Student: This site poses a chemical puzzle. Acidic and basic side chains crowd together on the target's helices around a small greasy strip, so a binder charge that pairs with one neighbour may repel the next. The target is a DUF4351 domain-containing protein from Streptosporangiales.
Target: MASRTYEYKSEFARKYVAEGEARGEARGEARGMAKVILRAMAARGVAVSEEVRERIASCTSIDQLEAWGDRVAFVDSAEELFD
The binder is an antibody Fv, with heavy chain HC and light chain LC, each numbered sequentially from 1.
Starting design: VH: QVQLVQSGAEVKKPGSSVKVSCKASGGDFSKRSIGWVRQAPGQGLEWVGSVHMGSGKANYARKFQGRVTITADKSSNIAYMELTSLRFEDTAVYYCARLSRGGYPTPGGEVVGGKSVWGQGTTVTVSS VL: QSALTQPPSASGSPGQSVTISCTGTYNDVGPIRLASWYQQHAGKVPKLMIFEAKNRPSGVPDRFSGSKSGNTASLTVSGLQAEDEADYYCSSLDLSERAVVFGGGTKLTVL

Co-folded model of the target and the binder:
């Protein structure tokens, strides 16, 4: 996370830049988490439909991806991740 | 604020069973798992199994398969671990834990997530 | 099972750096990338020091760092202090066994 020293008249700009950087980092983290989940499913030999693959790959919620990551080693089917 | 509080110490005879409880508070646990980890005197940490609090689905370490049952009571947010056919080697402190494996940065550079929450431990002593 | 191998002990003098290794088996897909490190002082519950191999939770001193290479995760404690004397465990997933695994632990002694 890049940090900018506040200037008196740019408080809004500093907040906006910080929020944009955080969103970019979160999106990159989400893509990485989704990759790990899909690789884990493949390593387990669990069939993943194109629908399930797209749902996981396009998810941008870190909380949701973390919840799926908790379960990826333990589910019997890919659909069970969504319970 | 998230807390896991376990039931008290147990002294059991070989061949009997023990059931340890773990009450979760301070958050929504319906999408999370509670794991059980034990530690025999002078030994390392050993995963026993876990349960998903929402679905009630449990998974067990191979070593304990057939002797352990881990369950969830969703309405009370309590997880239970029952270990049967106790042996002297089962003497250990049994922890419940919510293990966090992910995290993400915030605008202030602080990482949210990546916290684990452990119960205080329940000592189970198997003695004749 | 002991799919994660740690040295049983490590030591260093105050101010030095010590690195503890955690090596997984070849068939343990992705586990080192999700490796966690726990510190446990005698008589206390374990405390998470590193998650996802290199990320440090809020409140953990920055002299604790994690890294990974191949099938090995590493915990480095720099600027060693007496309070760092504890047992250290790595942990990850074993996908083939559907299990969480812990390494055997490393007793860190500050000389």
How does it sit on the target?

Tutor: Every structure and every outcome we discuss is computed; nothing here has been measured. In the starting model, HC Arg32 pairs with target Asp70, and HC Lys57 with target Asp76 and Glu80. On LC, Arg33 lies near target Arg39 and Glu52 near target Glu29, like charges both times. LC Arg98 is near target Arg44 but also pairs with target Asp76.

Student: Take a variant with HC Gly102Ser and Gly103Leu in CDR-H3, plus LC Leu93Phe and Ala99Thr in CDR-L3. What happens?

Tutor: The old residues make only light contact: HC Gly102 with target Glu66, HC Gly103 with Glu29, LC Leu93 with Ala73 and LC Ala99 with Phe74. The variant is predicted to destabilize the complex, so the start remains the best design so far. The model finds no reliable placement, so there are no new contacts to read, and the four edits can't be separated.

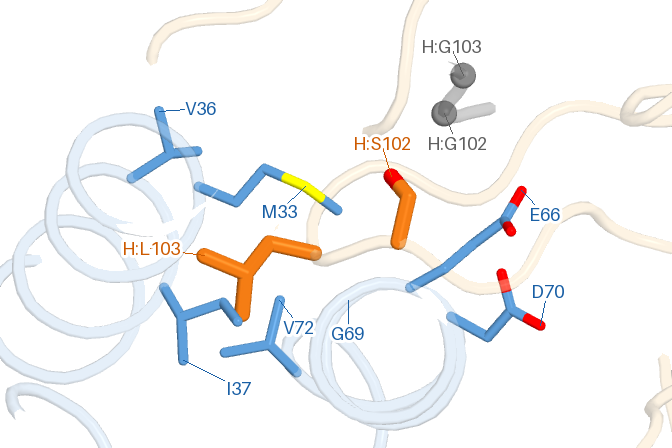
HC Gly103Leu and Gly102Ser, old side chains gray and new ones orange, near target Glu66, Gly69 and Asp70 in blue, with the variant laid onto the earlier pose. The close-ups each come from a single predicted structure, whose polar contacts are dashed; the description keeps to bonds found in a majority of the models.

Student: What about LC Glu52Arg alone, in CDR-L2? Glu52 faces a like charge, target Glu29.

Tutor: Swapping the charge looks sensible, yet a loss is predicted, and the edit is dropped. The expected pairing with Glu29 can't be checked, because the pose is not trustworthy. The contacts don't explain the result.

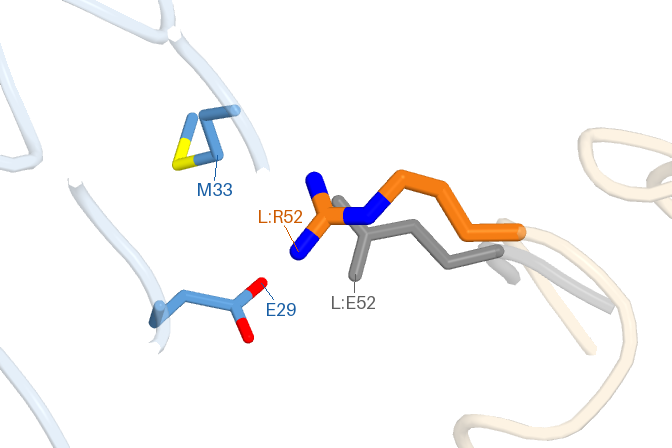
LC Glu52Arg near target Glu29 and Met33, laid onto the earlier pose.

Student: Next, HC Ser100Ala and Arg101Phe in CDR-H3, with LC Arg33Tyr in CDR-L1 and Phe51Trp in the framework?

Tutor: HC Ser100 hydrogen-bonds to target Glu66, HC Arg101 brushes Glu66, Gly69 and Asp70, LC Arg33 sits near Arg39, and LC Phe51 has no steady contact. Together the edits are predicted to stabilize the complex, and all four are carried forward. HC Phe101 now covers target Met33, Val36, Ile37 and Gly69, while the other three new residues touch nothing steadily. An aromatic ring plausibly suits that greasy strip, but the gain belongs to the group.

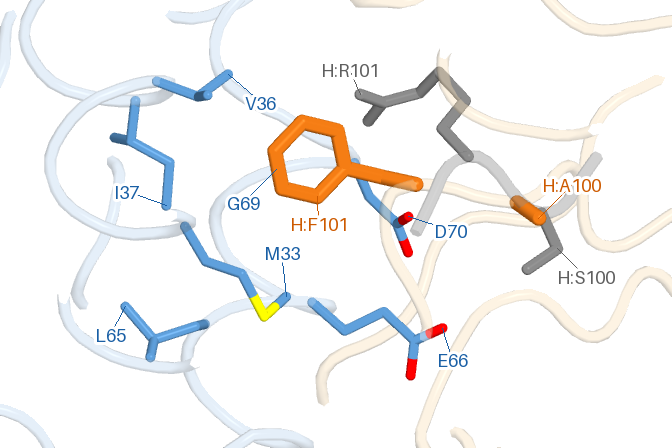
HC Arg101Phe and Ser100Ala near target Met33, Val36, Ile37 and Glu66.

Student: And LC Arg98Lys in CDR-L3, where Arg98 pairs with target Asp76 despite nearby Arg44?

Tutor: No real change is predicted, so the best design so far keeps Arg98. Lys98 still pairs with Asp76 and lies against Arg44 and Phe74. Both side chains are positive, which probably explains the tie.

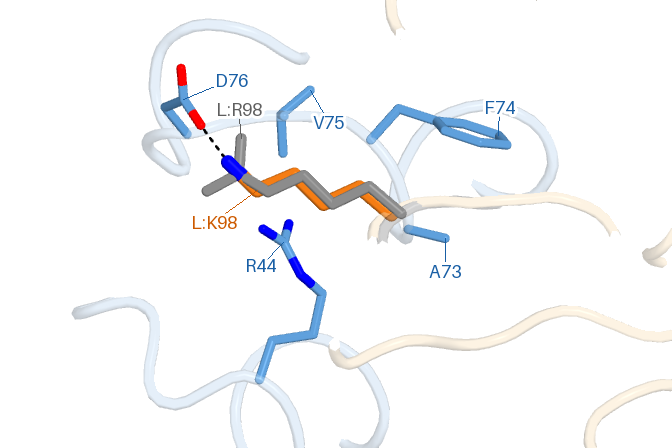
LC Arg98Lys near target Arg44, Phe74 and Asp76.

Student: Suppose Arg98Lys comes with three more LC edits: Glu52Phe and Lys54Arg in CDR-L2, and Leu93Trp in CDR-L3?

Tutor: Beforehand, Glu52 grazes target Val36, Lys54 lies against Tyr6, Leu93 against Ala73, and Arg98 pairs with Asp76. The outcome is again level, and nothing is carried forward. Phe52 settles on Val36 and Trp93 reaches Val72 as well as Ala73, but Arg54 loses Tyr6. The added aromatic contact may simply be offset elsewhere.

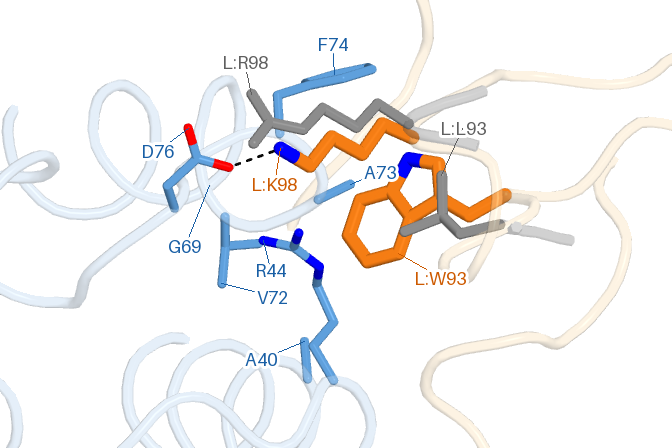
LC Arg98Lys and Leu93Trp near target Arg44, Val72, Ala73 and Asp76.

Student: HC Pro107Glu puts an acid in CDR-H3, where Pro107 just grazes target Val17. Does it matter?

Tutor: Hardly: the prediction is neutral, and the edit is not kept. Glu107 makes no steady contact, which fits a position at the margin of this interface.

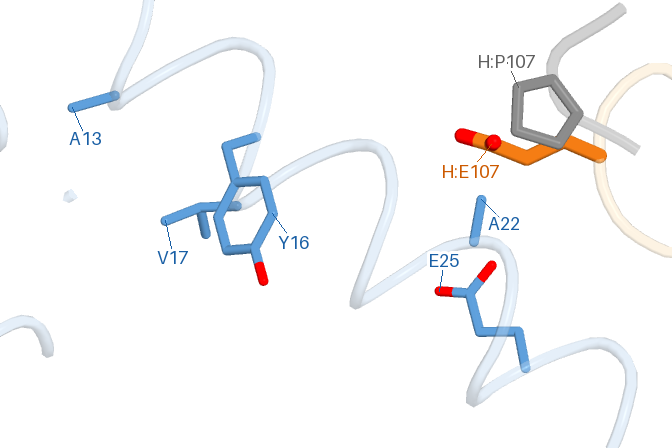
HC Pro107Glu near target Val17, Ala22 and Glu25.

Student: Now HC Pro105Val in CDR-H3 with LC Tyr33Gln in CDR-L1?

Tutor: Neither old residue has a steady target contact at this stage. Even so, the pair is predicted to destabilize the complex, and the best design so far stands. No dependable pose emerges, and the earlier contacts offer no explanation.

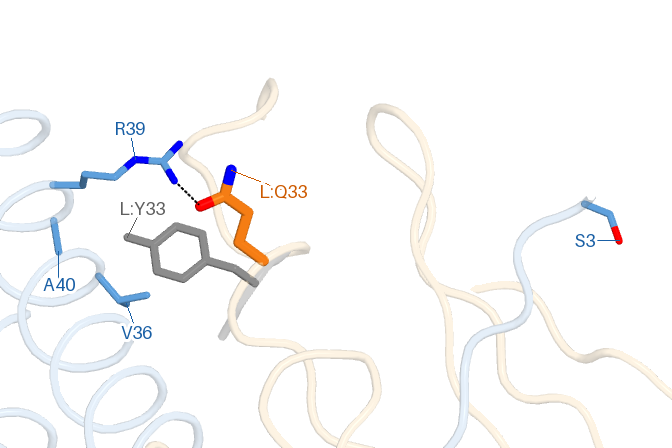
LC Tyr33Gln near target Val36, Arg39 and Ala40.

Student: LC Leu95Ile, in CDR-L3, seems mild. Leu95 rests on target Arg44 and Ala73.

Tutor: Mild on paper, but a loss is predicted, and Leu95 stays. The variant has no trustworthy pose. Since both side chains are greasy and equal in size, shape may be what matters here, though that is only an inference.

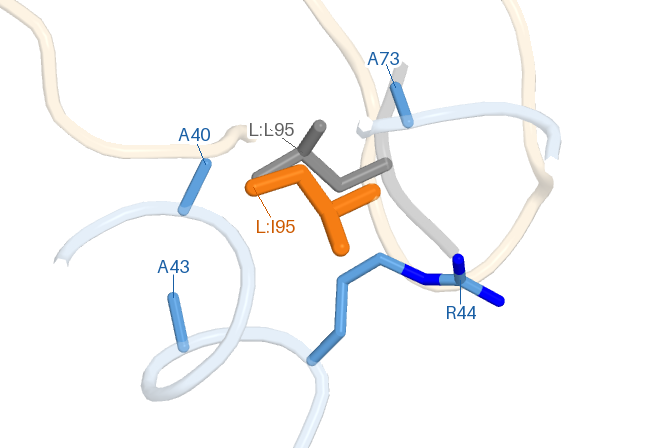
LC Leu95Ile near target Ala40, Arg44 and Ala73.

Student: What of HC Gly102Asp and Val112Tyr, both in CDR-H3?

Tutor: Gly102 brushes target Met33 and Glu66; Val112 touches nothing steadily. The variant comes out with a predicted loss and is set aside, again without a reliable pose. An acid near Glu66 could be repelled, but the two edits aren't separated.

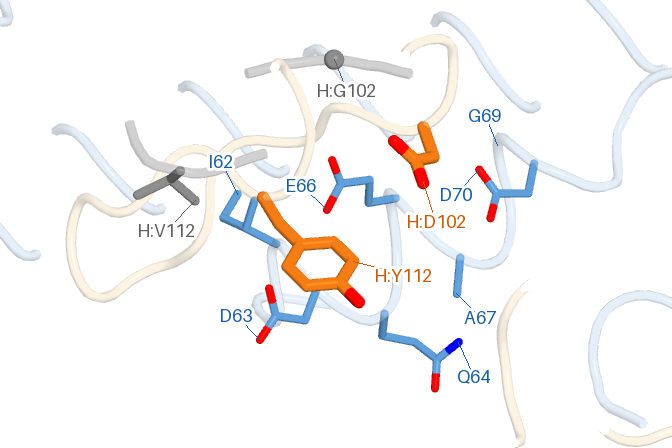
HC Val112Tyr and Gly102Asp near target Ile62, Glu66 and Asp70, laid onto the earlier pose.

Student: LC Glu52Arg returns, now on the improved background and beside HC Ser116Asp in CDR-H3. Same answer?

Tutor: Glu52 only grazes target Val36 here, and Ser116 has no steady contact. This time a large gain is predicted, and both edits are carried forward. Arg52 pairs with target Glu29 and lies along Gly32, Met33 and Val36, while Asp116 still touches nothing. The opposite charges plausibly help, but Glu52Arg failed alone on the starting design, so background or partner may matter. The pose also shifts, and HC Lys57 loses its pairing with Asp76.

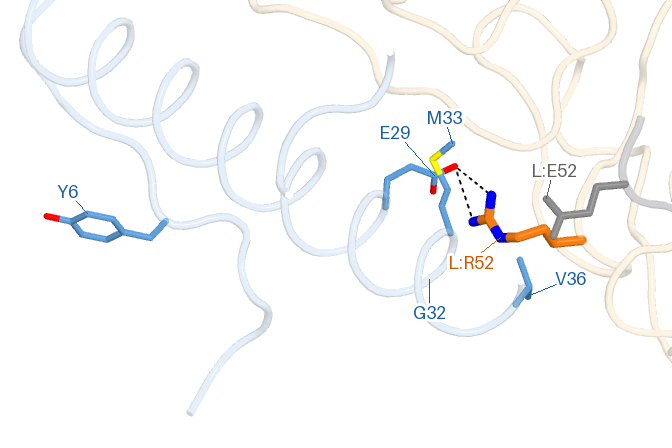
LC Glu52Arg near target Glu29, Gly32, Met33 and Val36.

Student: Then HC Phe101Ile and Tyr104Arg in CDR-H3, with LC Tyr33Arg and Trp51Phe?

Tutor: By now HC Phe101 covers the strip from target Met33 to Ile37, plus Leu65, Glu66 and Gly69. HC Tyr104 packs against Ala26 and Ile62, LC Tyr33 against Val36 and Arg39, and LC Trp51 hydrogen-bonds to Glu29. The variant suffers a large predicted loss and goes no further. Ile101 keeps only Glu66 and Gly69, and Phe51 loses the hydrogen bond. Arg104 gains a pairing with Asp63, while Arg33 merely grazes Val36. Lost greasy contact is a likely cause, but no single edit can be blamed.

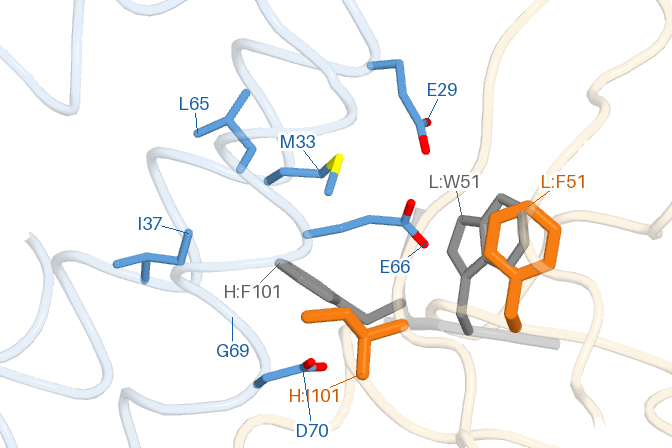
HC Phe101Ile and LC Trp51Phe near target Glu29, Met33, Ile37 and Leu65.

Student: HC Gly103Arg alone? Gly103's backbone hydrogen-bonds to target Glu29, so a positive side chain might pair there.

Tutor: It does pair, with both Glu29 and Glu66, yet the variant is predicted to destabilize the complex by a wide margin. Gly103 stays. The pose shifts, and HC Arg32 and Ser33 lose contacts with Asp70. Perhaps the large side chain costs more in fit than its charge returns.

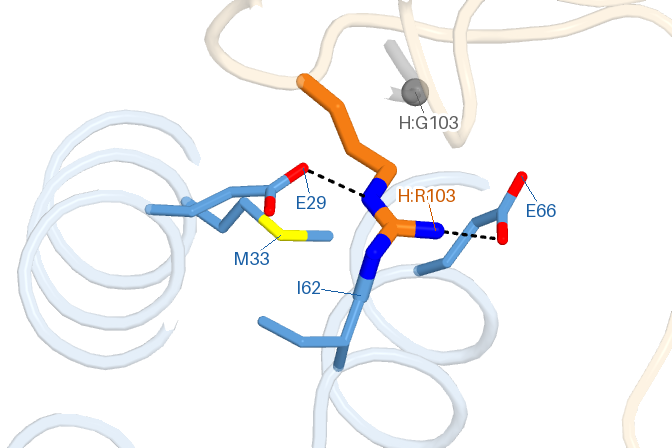
HC Gly103Arg near target Glu29, Met33, Ile62 and Glu66, with the old binder laid onto the new pose.

Student: And HC Gly113Asp in CDR-H3 with LC Arg52Leu?

Tutor: Gly113 brushes target Ile62, Asp63 and Glu66; Arg52 pairs with Glu29. A heavy loss is predicted, and neither edit is kept. The pose is unreliable, but Leu52 has no charge to offer Glu29, and Asp113 would add an acid beside acids. Either could contribute.

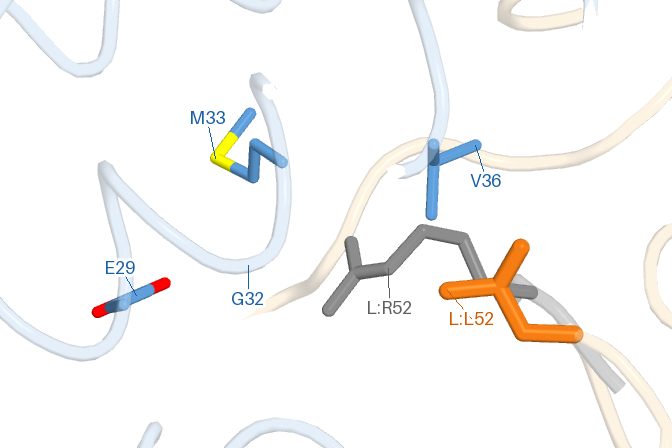
LC Arg52Leu near target Glu29, Gly32, Met33 and Val36.

Student: HC Gly102Asn alone, then? Gly102's backbone now hydrogen-bonds to target Glu66.

Tutor: That, too, brings a large predicted loss, so Gly102 remains. Asn102 only grazes Asp70, the hydrogen bond to Glu66 is gone, and HC Arg32 and Ser33 lose contacts with Asp70. The added side chain probably disturbs a close fit.

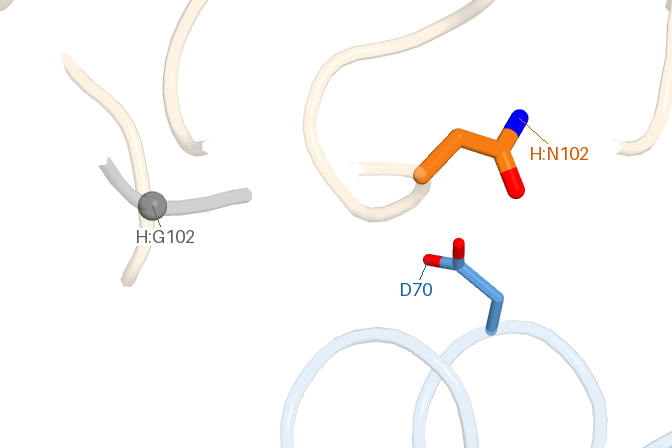
HC Gly102Asn near target Asp70, with the old binder laid onto the new pose.

Student: LC Gly30Val sits in CDR-L1, where Gly30 has no steady target contact. Can it do anything?

Tutor: It is predicted to stabilize the complex, and it becomes part of the best design so far. Val30 doesn't touch the target either. HC Lys57 regains its pairing with Asp76, but the contacts don't show how Val30 would cause that.

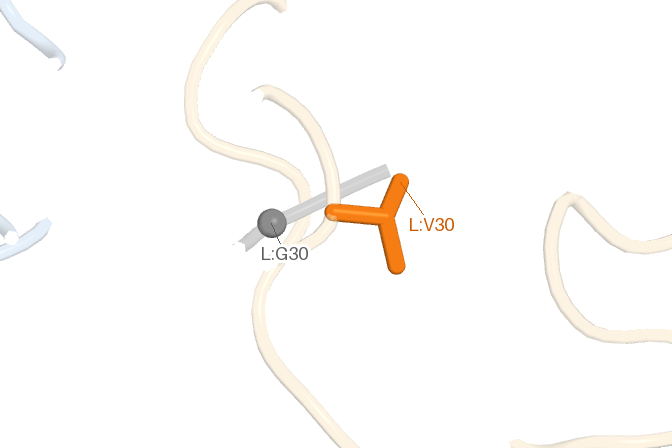
LC Gly30Val, with no target residue close enough to be drawn.

Student: Last, HC Phe101His with LC Tyr33Arg, Trp51Phe and Arg52Glu?

Tutor: Phe101 still covers the greasy strip, Tyr33 packs on target Val36 and Arg39, Trp51 hydrogen-bonds to Glu29, and Arg52 pairs with Glu29. The group is predicted to destabilize the complex severely, and it is rejected. No pose can be trusted, but Glu52 would restore a like charge near Glu29, a plausible part of the loss.

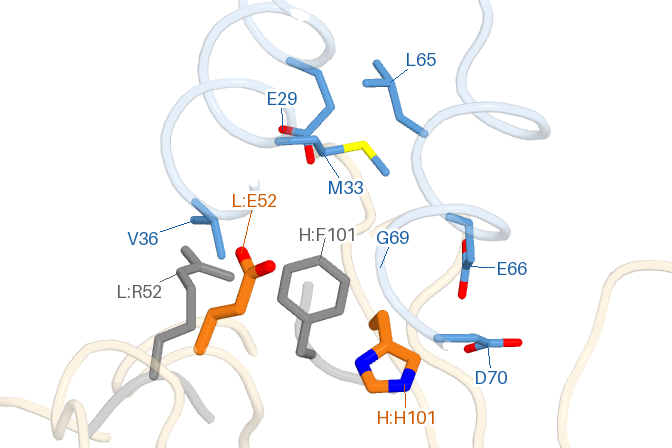
HC Phe101His and LC Arg52Glu near target Glu29, Met33, Leu65 and Glu66.

Student: So which design ends up best?

Tutor: The one that took up LC Gly30Val, with a large predicted gain over the start. It carries HC Ser100Ala, Arg101Phe and Ser116Asp, and LC Gly30Val, Arg33Tyr, Phe51Trp and Glu52Arg.
Final design: VH: QVQLVQSGAEVKKPGSSVKVSCKASGGDFSKRSIGWVRQAPGQGLEWVGSVHMGSGKANYARKFQGRVTITADKSSNIAYMELTSLRFEDTAVYYCARLAFGGYPTPGGEVVGGKDVWGQGTTVTVSS VL: QSALTQPPSASGSPGQSVTISCTGTYNDVVPIYLASWYQQHAGKVPKLMIWRAKNRPSGVPDRFSGSKSGNTASLTVSGLQAEDEADYYCSSLDLSERAVVFGGGTKLTVL

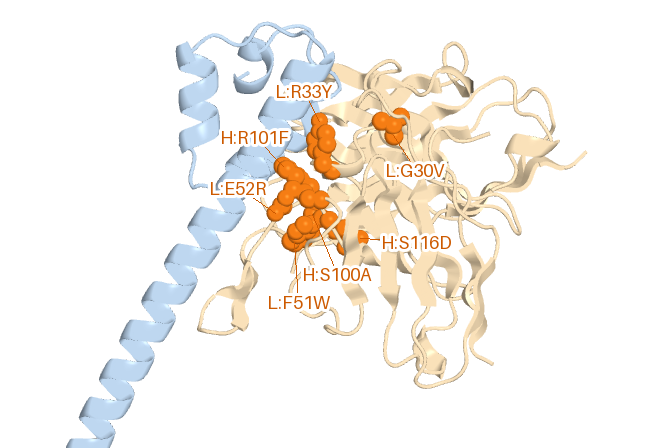
The whole final complex, target pale blue and binder pale orange, with side chains that differ from the start as orange spheres.

Student: What does this target want from a binder?

Tutor: The predictions favor a large aromatic at HC 101, over target Met33, Val36 and Ile37; Ile and His appear there only in losing groups. They favor Arg at LC 52 facing Glu29, though only on the later background. At LC 98 a positive charge serves Asp76, and Arg and Lys do equally well. HC Arg32 and Lys57 answer the acids Asp70, Asp76 and Glu80.

Keep HC Gly102 and Gly103: every side chain tried there loses, and Asn and Arg do so alone. Keep LC Leu95, since even Ile loses. Tyr at LC 33 and Trp at LC 51 look worth keeping, but their replacements were only tested in groups. Above all, avoid judging an edit by one new salt bridge: HC Gly103Arg gains two and is still predicted to be far worse.